Interviewer: We are looking at a minibinder of 64 residues, designed against the protein component of ribonuclease P from Brevibacterium.

The target sequence is: MLPARNRIRRPEDFKRIFRSGRKAGSQTLVVHADLDTAHAPRVGFIVSKAVGNAVTRNLVKRRLRAISAELIDQLRGDYVIRAHPKAAHSDYAELKDSVQTALQRIHADQRL

The starting design is: QEDEEEKELRKRLDVFYKTVVEDIMFENPNITEEEARRIYRRRYHNMSPEELLKLFNEMYDTFD

How does it sit?

Designer: The binder's first helix runs across target P11, F14, K15 and F18 and reaches R82. Its tail, Y60 to D64, lies along target I46 to S48, pairing backbones with V47 and placing acidic side chains near basic ones. All structures and outcomes here are model predictions, and experiments might show something different.

Interviewer: The first trial is F26→M + D64→N. F26 rests on target Q27 and H84, while D64 has a backbone hydrogen bond to target R7 and a salt bridge with K61. Where does the variant land relative to the start?

Designer: Far below it, with no reliable pose predicted. Losing the ring or the charge could be responsible, but this pair doesn't separate them.

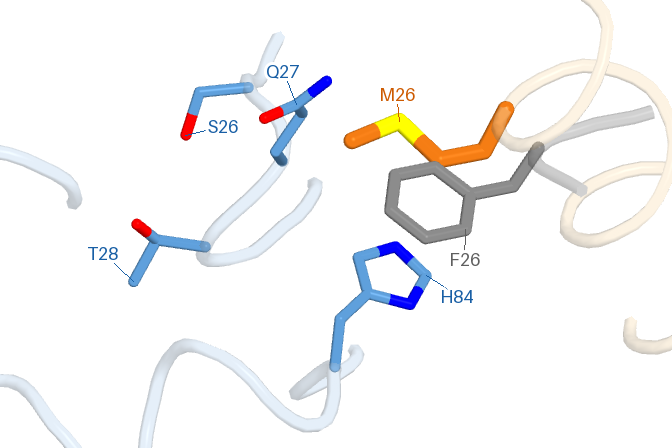
F26→M near target Q27 and H84, with the old side chain gray, the new one orange and target residues blue. Here and below, any dashes link polar atoms that lie close in one sampled model; the description keeps to bonds found in a majority of the models.

Interviewer: Next is F63→T, replacing a ring that lies against target P11 and F14. Is binding up, down or flat?

Designer: Sharply down in the prediction, and the binder has no clear placement. Small, polar threonine probably cannot cover that hydrophobic patch as phenylalanine does.

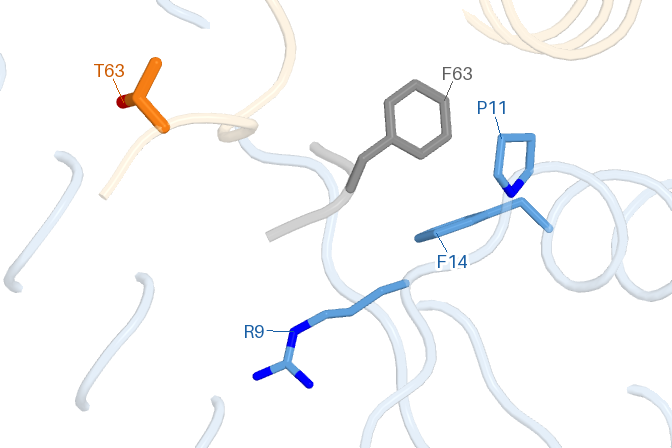
F63→T laid onto the earlier design's pose, beside target R9, P11 and F14.

Interviewer: M59 forms a backbone-to-backbone hydrogen bond with target K49. Would M59→Q disrupt binding?

Designer: No, it enhances predicted binding, and this becomes the best design so far. The backbone bond stays, while binder D61 loses its salt bridge with target K49. Those contacts don't explain the gain.

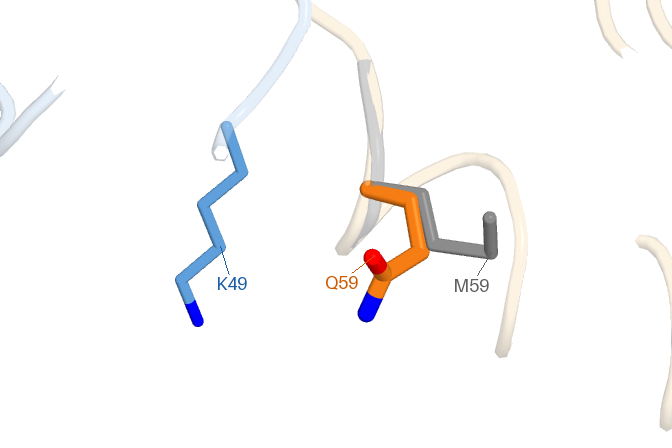
M59→Q beside target K49.

Interviewer: Take V15→F + F63→H. V15 nestles against target P11, F14 and K15, and F63 shares P11 and F14. Would it bind better or worse?

Designer: Much worse, apparently, as no dependable pose is predicted. A ring at 15 may crowd the patch, and histidine is more polar than phenylalanine, so either swap could be costly.

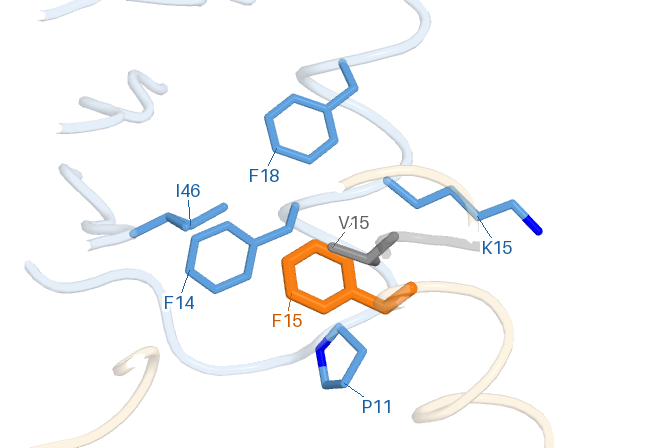
V15→F among target P11, F14, K15, F18 and I46.

Interviewer: K11 touches target E12 and forms a salt bridge with it, and D14 does the same with target K15. Is binding enhanced by K11→L + D14→A?

Designer: Yes, predicted binding is enhanced, and both swaps are carried forward. L11 still touches target E12, A14 touches K15, and binder E8 now meets target P11. Exposed salt bridges often contribute little, and leucine and alanine both favor helices, which may explain the pair's gain.

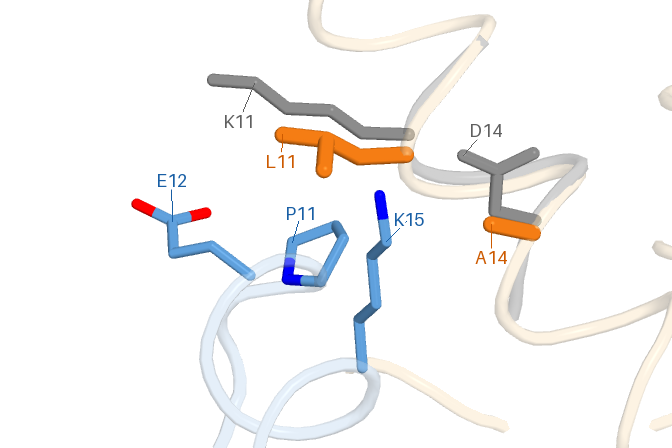
K11→L + D14→A facing target P11, E12 and K15.

Interviewer: L11 now leans on target E12, and Y60 on target S48. Would L11→I + Y60→A compromise the hold?

Designer: Very likely. The prediction falls far below the best design so far and gives no trustworthy pose. Alanine removes the tail's tyrosine ring, and isoleucine's branching suits a helix less well, though the two effects can't be separated.

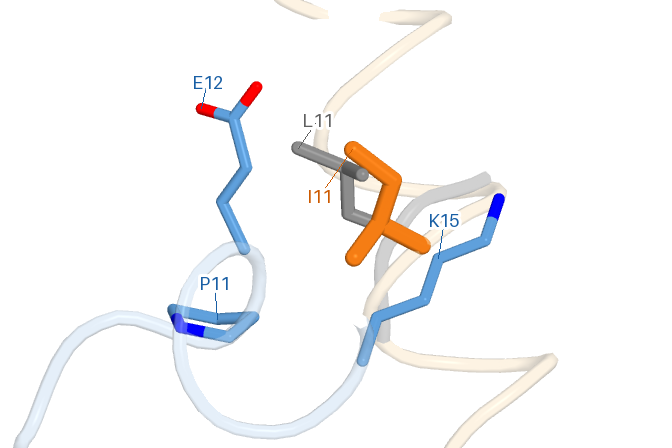
L11→I near target P11, E12 and K15.

Interviewer: Then Y60→F + F63→L, changing the residue on target S48 and the one on target P11 and F14. Where does that land?

Designer: Far below the best design so far, with a shifted predicted pose. F60 meets target F14 and I46, while L63 leaves the patch and makes a backbone hydrogen bond to target R9. Binder V15 loses target P11, and new contacts with K15 and K49 don't compensate. Hydrophobic character alone seems insufficient to keep the tail seated.

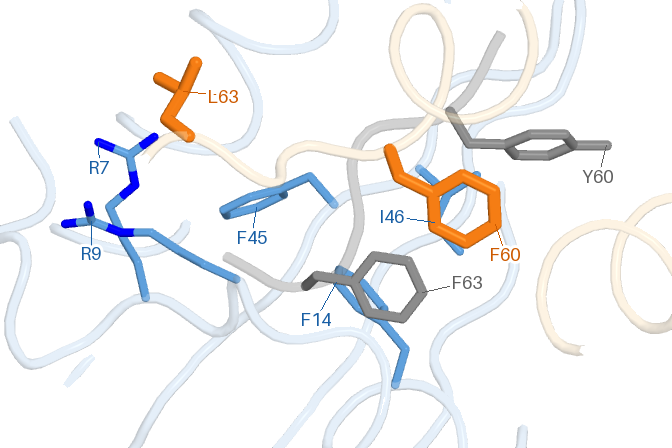
Y60→F + F63→L near target R7, R9, F14, F45 and I46, with the old binder laid onto the new pose.

Interviewer: E58 only grazes target K49, and F63 still covers target P11 and F14. Up, down or flat after E58→R + F63→H?

Designer: Predicted binding is far down. R58 makes a backbone hydrogen bond to target K49, but H63 is off the patch, merely brushing target K61. Arginine adds positive charge near a basic surface, yet I suspect 63, since phenylalanine's loss is also costly by itself.

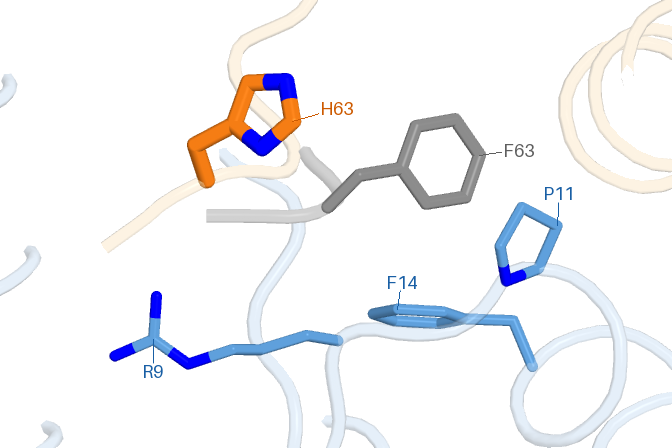
F63→H beside target R9, P11 and F14.

Interviewer: D3 has no lasting target contact. E22 forms salt bridges with target K23 and R82 and also lies against R82. Would D3→T + E22→L disrupt binding?

Designer: No, the prediction improves, making this the best design so far. T3 stays clear of the target, and L22 keeps touching R82 without the bridges. Binder R10 also ends up near the like-charged target K15. Leucine may suit the arginine's hydrocarbon stretch, although neither swap is tested alone.

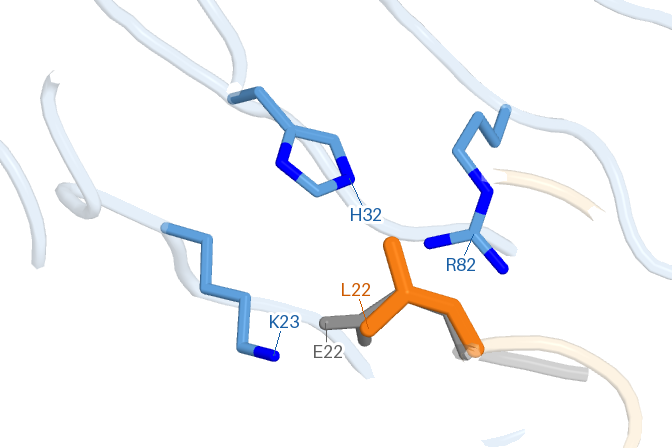
E22→L near target K23, H32 and R82.

Interviewer: T62 sits against target I46. Better or worse after T62→V?

Designer: Neither, predicted binding is similar, so threonine stays. Valine keeps target I46 and adds F14, while binder D61 stops packing against target R57. The two side chains have nearly the same shape, which suggests the hydroxyl is dispensable.

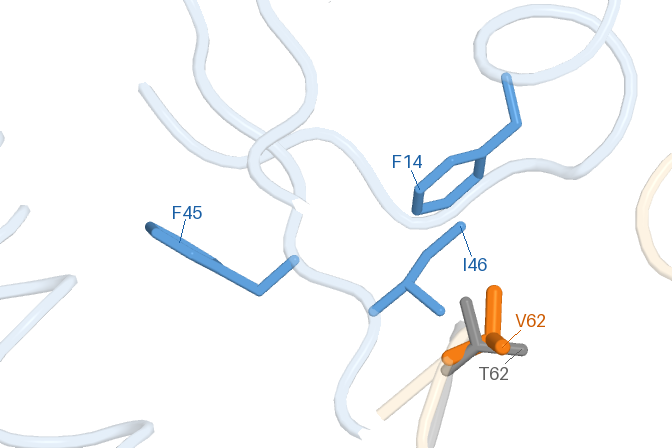
T62→V beside target F14, F45 and I46.

Interviewer: R10 is close to target K15, both positive, and R12 touches target P11. Does R10→Y + R12→E enhance binding?

Designer: No, it is predicted to diminish. Y10 makes no consistent contact, and E12 of the binder still touches target P11. Removing the like-charge pairing evidently isn't enough, and the contacts don't explain the loss. The binder's first helix is already rich in glutamate, so internal repulsion is one possibility.

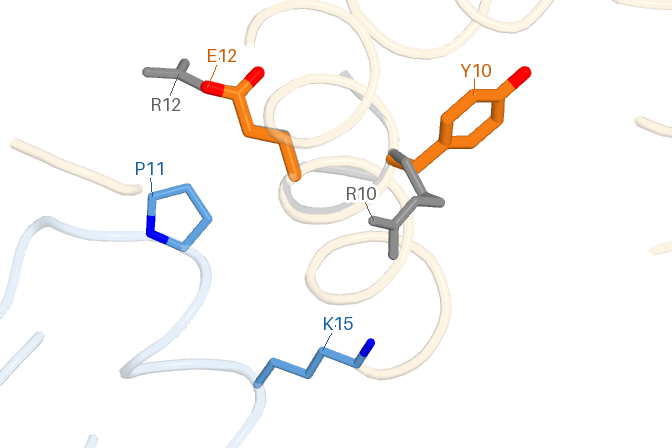
R10→Y + R12→E near target P11 and K15.

Interviewer: D64 has backbone hydrogen bonds to target R7 and R9, plus its salt bridge with K61. Would D64→F compromise the hold?

Designer: Unlikely. The predicted hold stays about the same, and the swap isn't kept. F64 lies against target F45 and K61, binder T62 hydrogen-bonds to the F45 backbone, and F63 reaches target R9, while D61 loses its packing on R57. New contacts seem to offset the lost ones, so a charge at 64 looks optional.

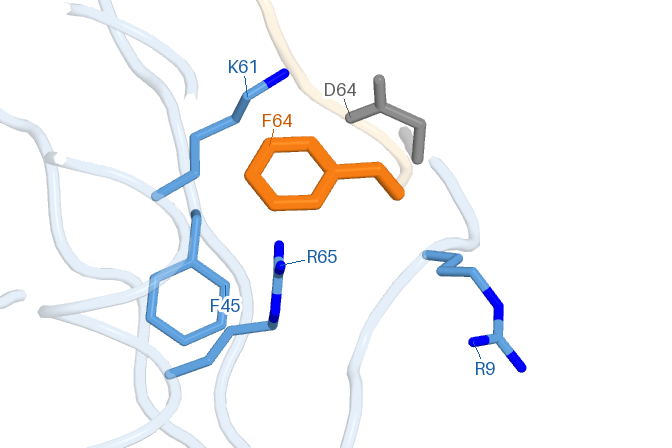
D64→F among target R9, F45, K61 and R65.

Interviewer: Q59 has that backbone bond with target K49. Where does Q59→R land?

Designer: On par with the best design so far in the prediction, so glutamine remains. The bond persists with methionine, glutamine and arginine alike, as suits a main-chain contact, though that leaves methionine's poorer showing unexplained.

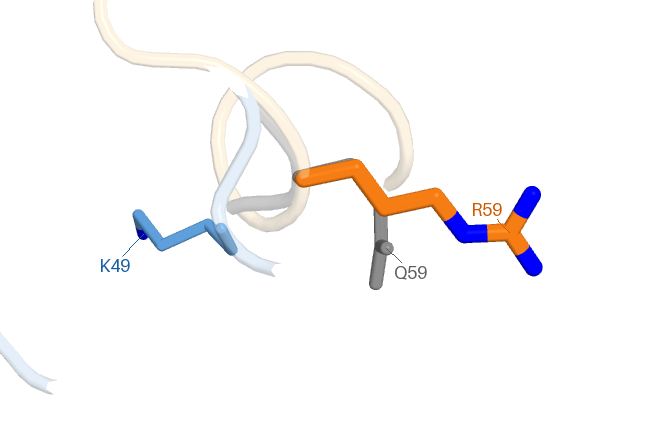
Q59→R beside target K49.

Interviewer: Now R12→K + T62→V, where R12 touches target P11 and T62 touches target I46. Up, down or flat?

Designer: Flat, as modelled, and neither is adopted. K12 retains target P11, and V62 again adds F14 as binder D61 loses its packing on target R57. Since valine alone is neutral, lysine looks like a fair substitute for arginine.

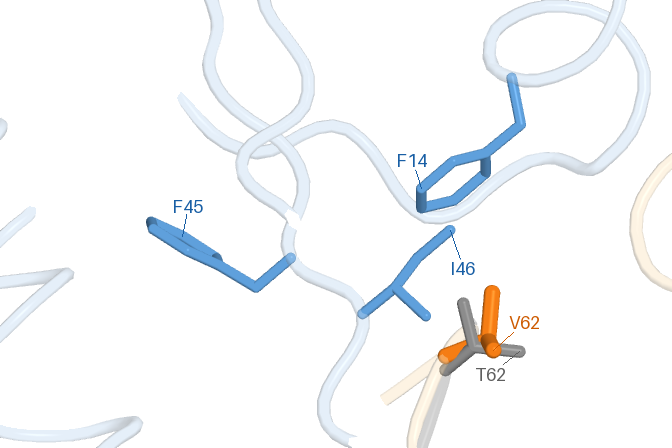
T62→V next to target F14, F45 and I46.

Interviewer: What about R12→K + Y60→L? R12 is on target P11, and Y60 spans target I46 and S48. Would that disrupt binding?

Designer: Yes, predicted binding weakens. K12 still meets target P11, but L60 keeps only S48. Lysine at 12 appears harmless in the previous trial, so the likelier cause is that leucine lacks the tyrosine ring's breadth and reach.

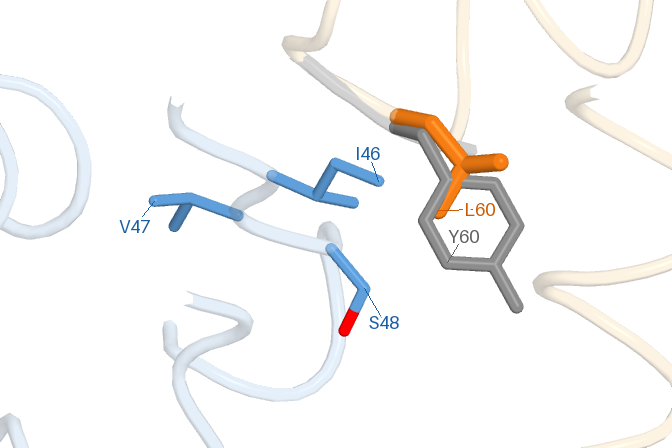
Y60→L along target I46, V47 and S48.

Interviewer: E8 touches target P11. D61 pairs its backbone with target V47, and both packs and forms salt bridges with R57 and K61. Better or worse after E8→L + D61→E?

Designer: Far worse, by the prediction. L8 still touches target P11, and E61 keeps the backbone bond and both bridges, losing only the packing on target K61. So small a change hardly explains the drop. Glutamate's extra carbon may strain the tail's fit, but the leucine could contribute too.

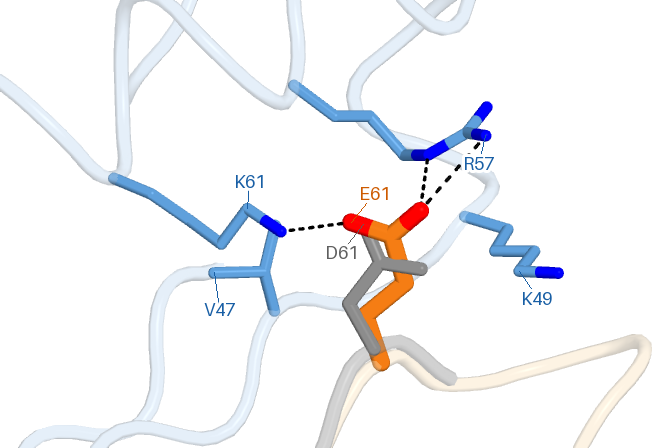
D61→E among target V47, K49, R57 and K61.

Interviewer: Y60 covers target I46 and S48, and T62 also meets I46. Is binding enhanced by Y60→Q + T62→F?

Designer: No, it is greatly diminished in the model. Q60 keeps only target I46, and F62 moves onto target R9, P11 and F14. Binder D64 gains a backbone bond to target R65, but Q59 and D61 lose their backbone pairing with K49 and V47. The bulky ring may compete for F63's patch and pull the tail out of register, with the missing tyrosine possibly adding to the damage.

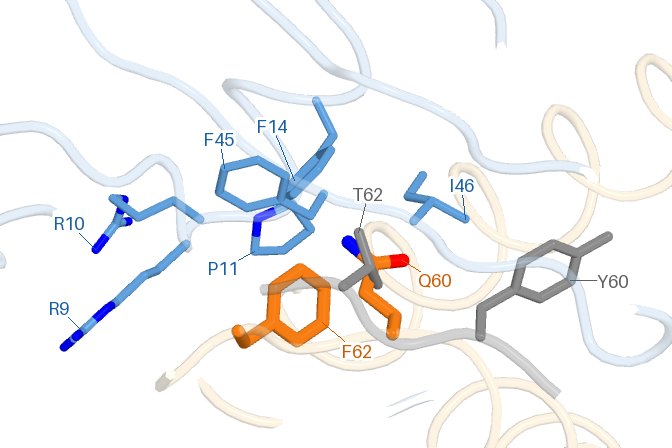
Y60→Q + T62→F near target R9, P11, F14, F45 and I46, with the old binder laid onto the new pose.

Interviewer: Which design comes out best overall?

Designer: The one carrying D3→T + K11→L + D14→A + E22→L + M59→Q. It is predicted to bind far better than the start, with a confidently modelled interface.

Its sequence is: QETEEEKELRLRLAVFYKTVVLDIMFENPNITEEEARRIYRRRYHNMSPEELLKLFNEQYDTFD

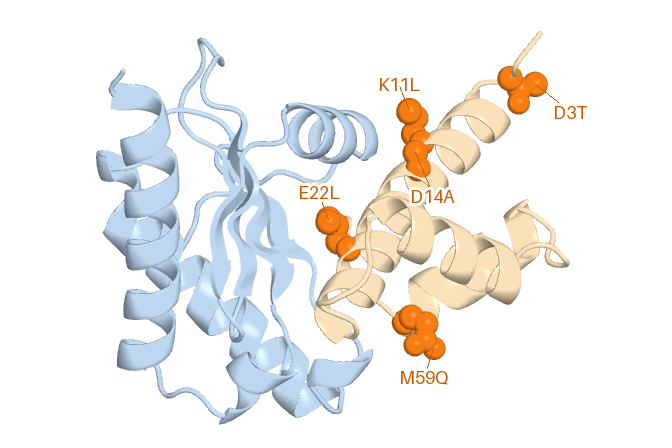
The final complex, with the target pale blue, the binder pale orange and side chains that differ from the start as orange spheres.

Interviewer: So what does this target want from a binder?

Designer: The predictions favor a tail that pairs its backbone with target V47 and K49, together with hydrophobic cover for target P11 and F14. Binder F63 has the clearest support, since every variant replacing it fares far worse. They also favor tyrosine at 60 over target I46 and S48, and aspartate at 61 beside target R57 and K61, though that evidence comes from paired swaps. Position 62 accepts a small branched residue, 59 glutamine or arginine, and 64 aspartate or phenylalanine.

On the first helix, the favored design keeps V15 on the hydrophobic patch, F26 on target Q27 and H84, and D23 bridging to target R82. It uses leucine at 11 and 22 and alanine at 14 in place of salt bridges, so a charged target residue need not always face an opposite charge. The predictions argue against removing the tail's rings or disturbing its backbone pairing, and more tentatively against adding bulk at 15 or 62.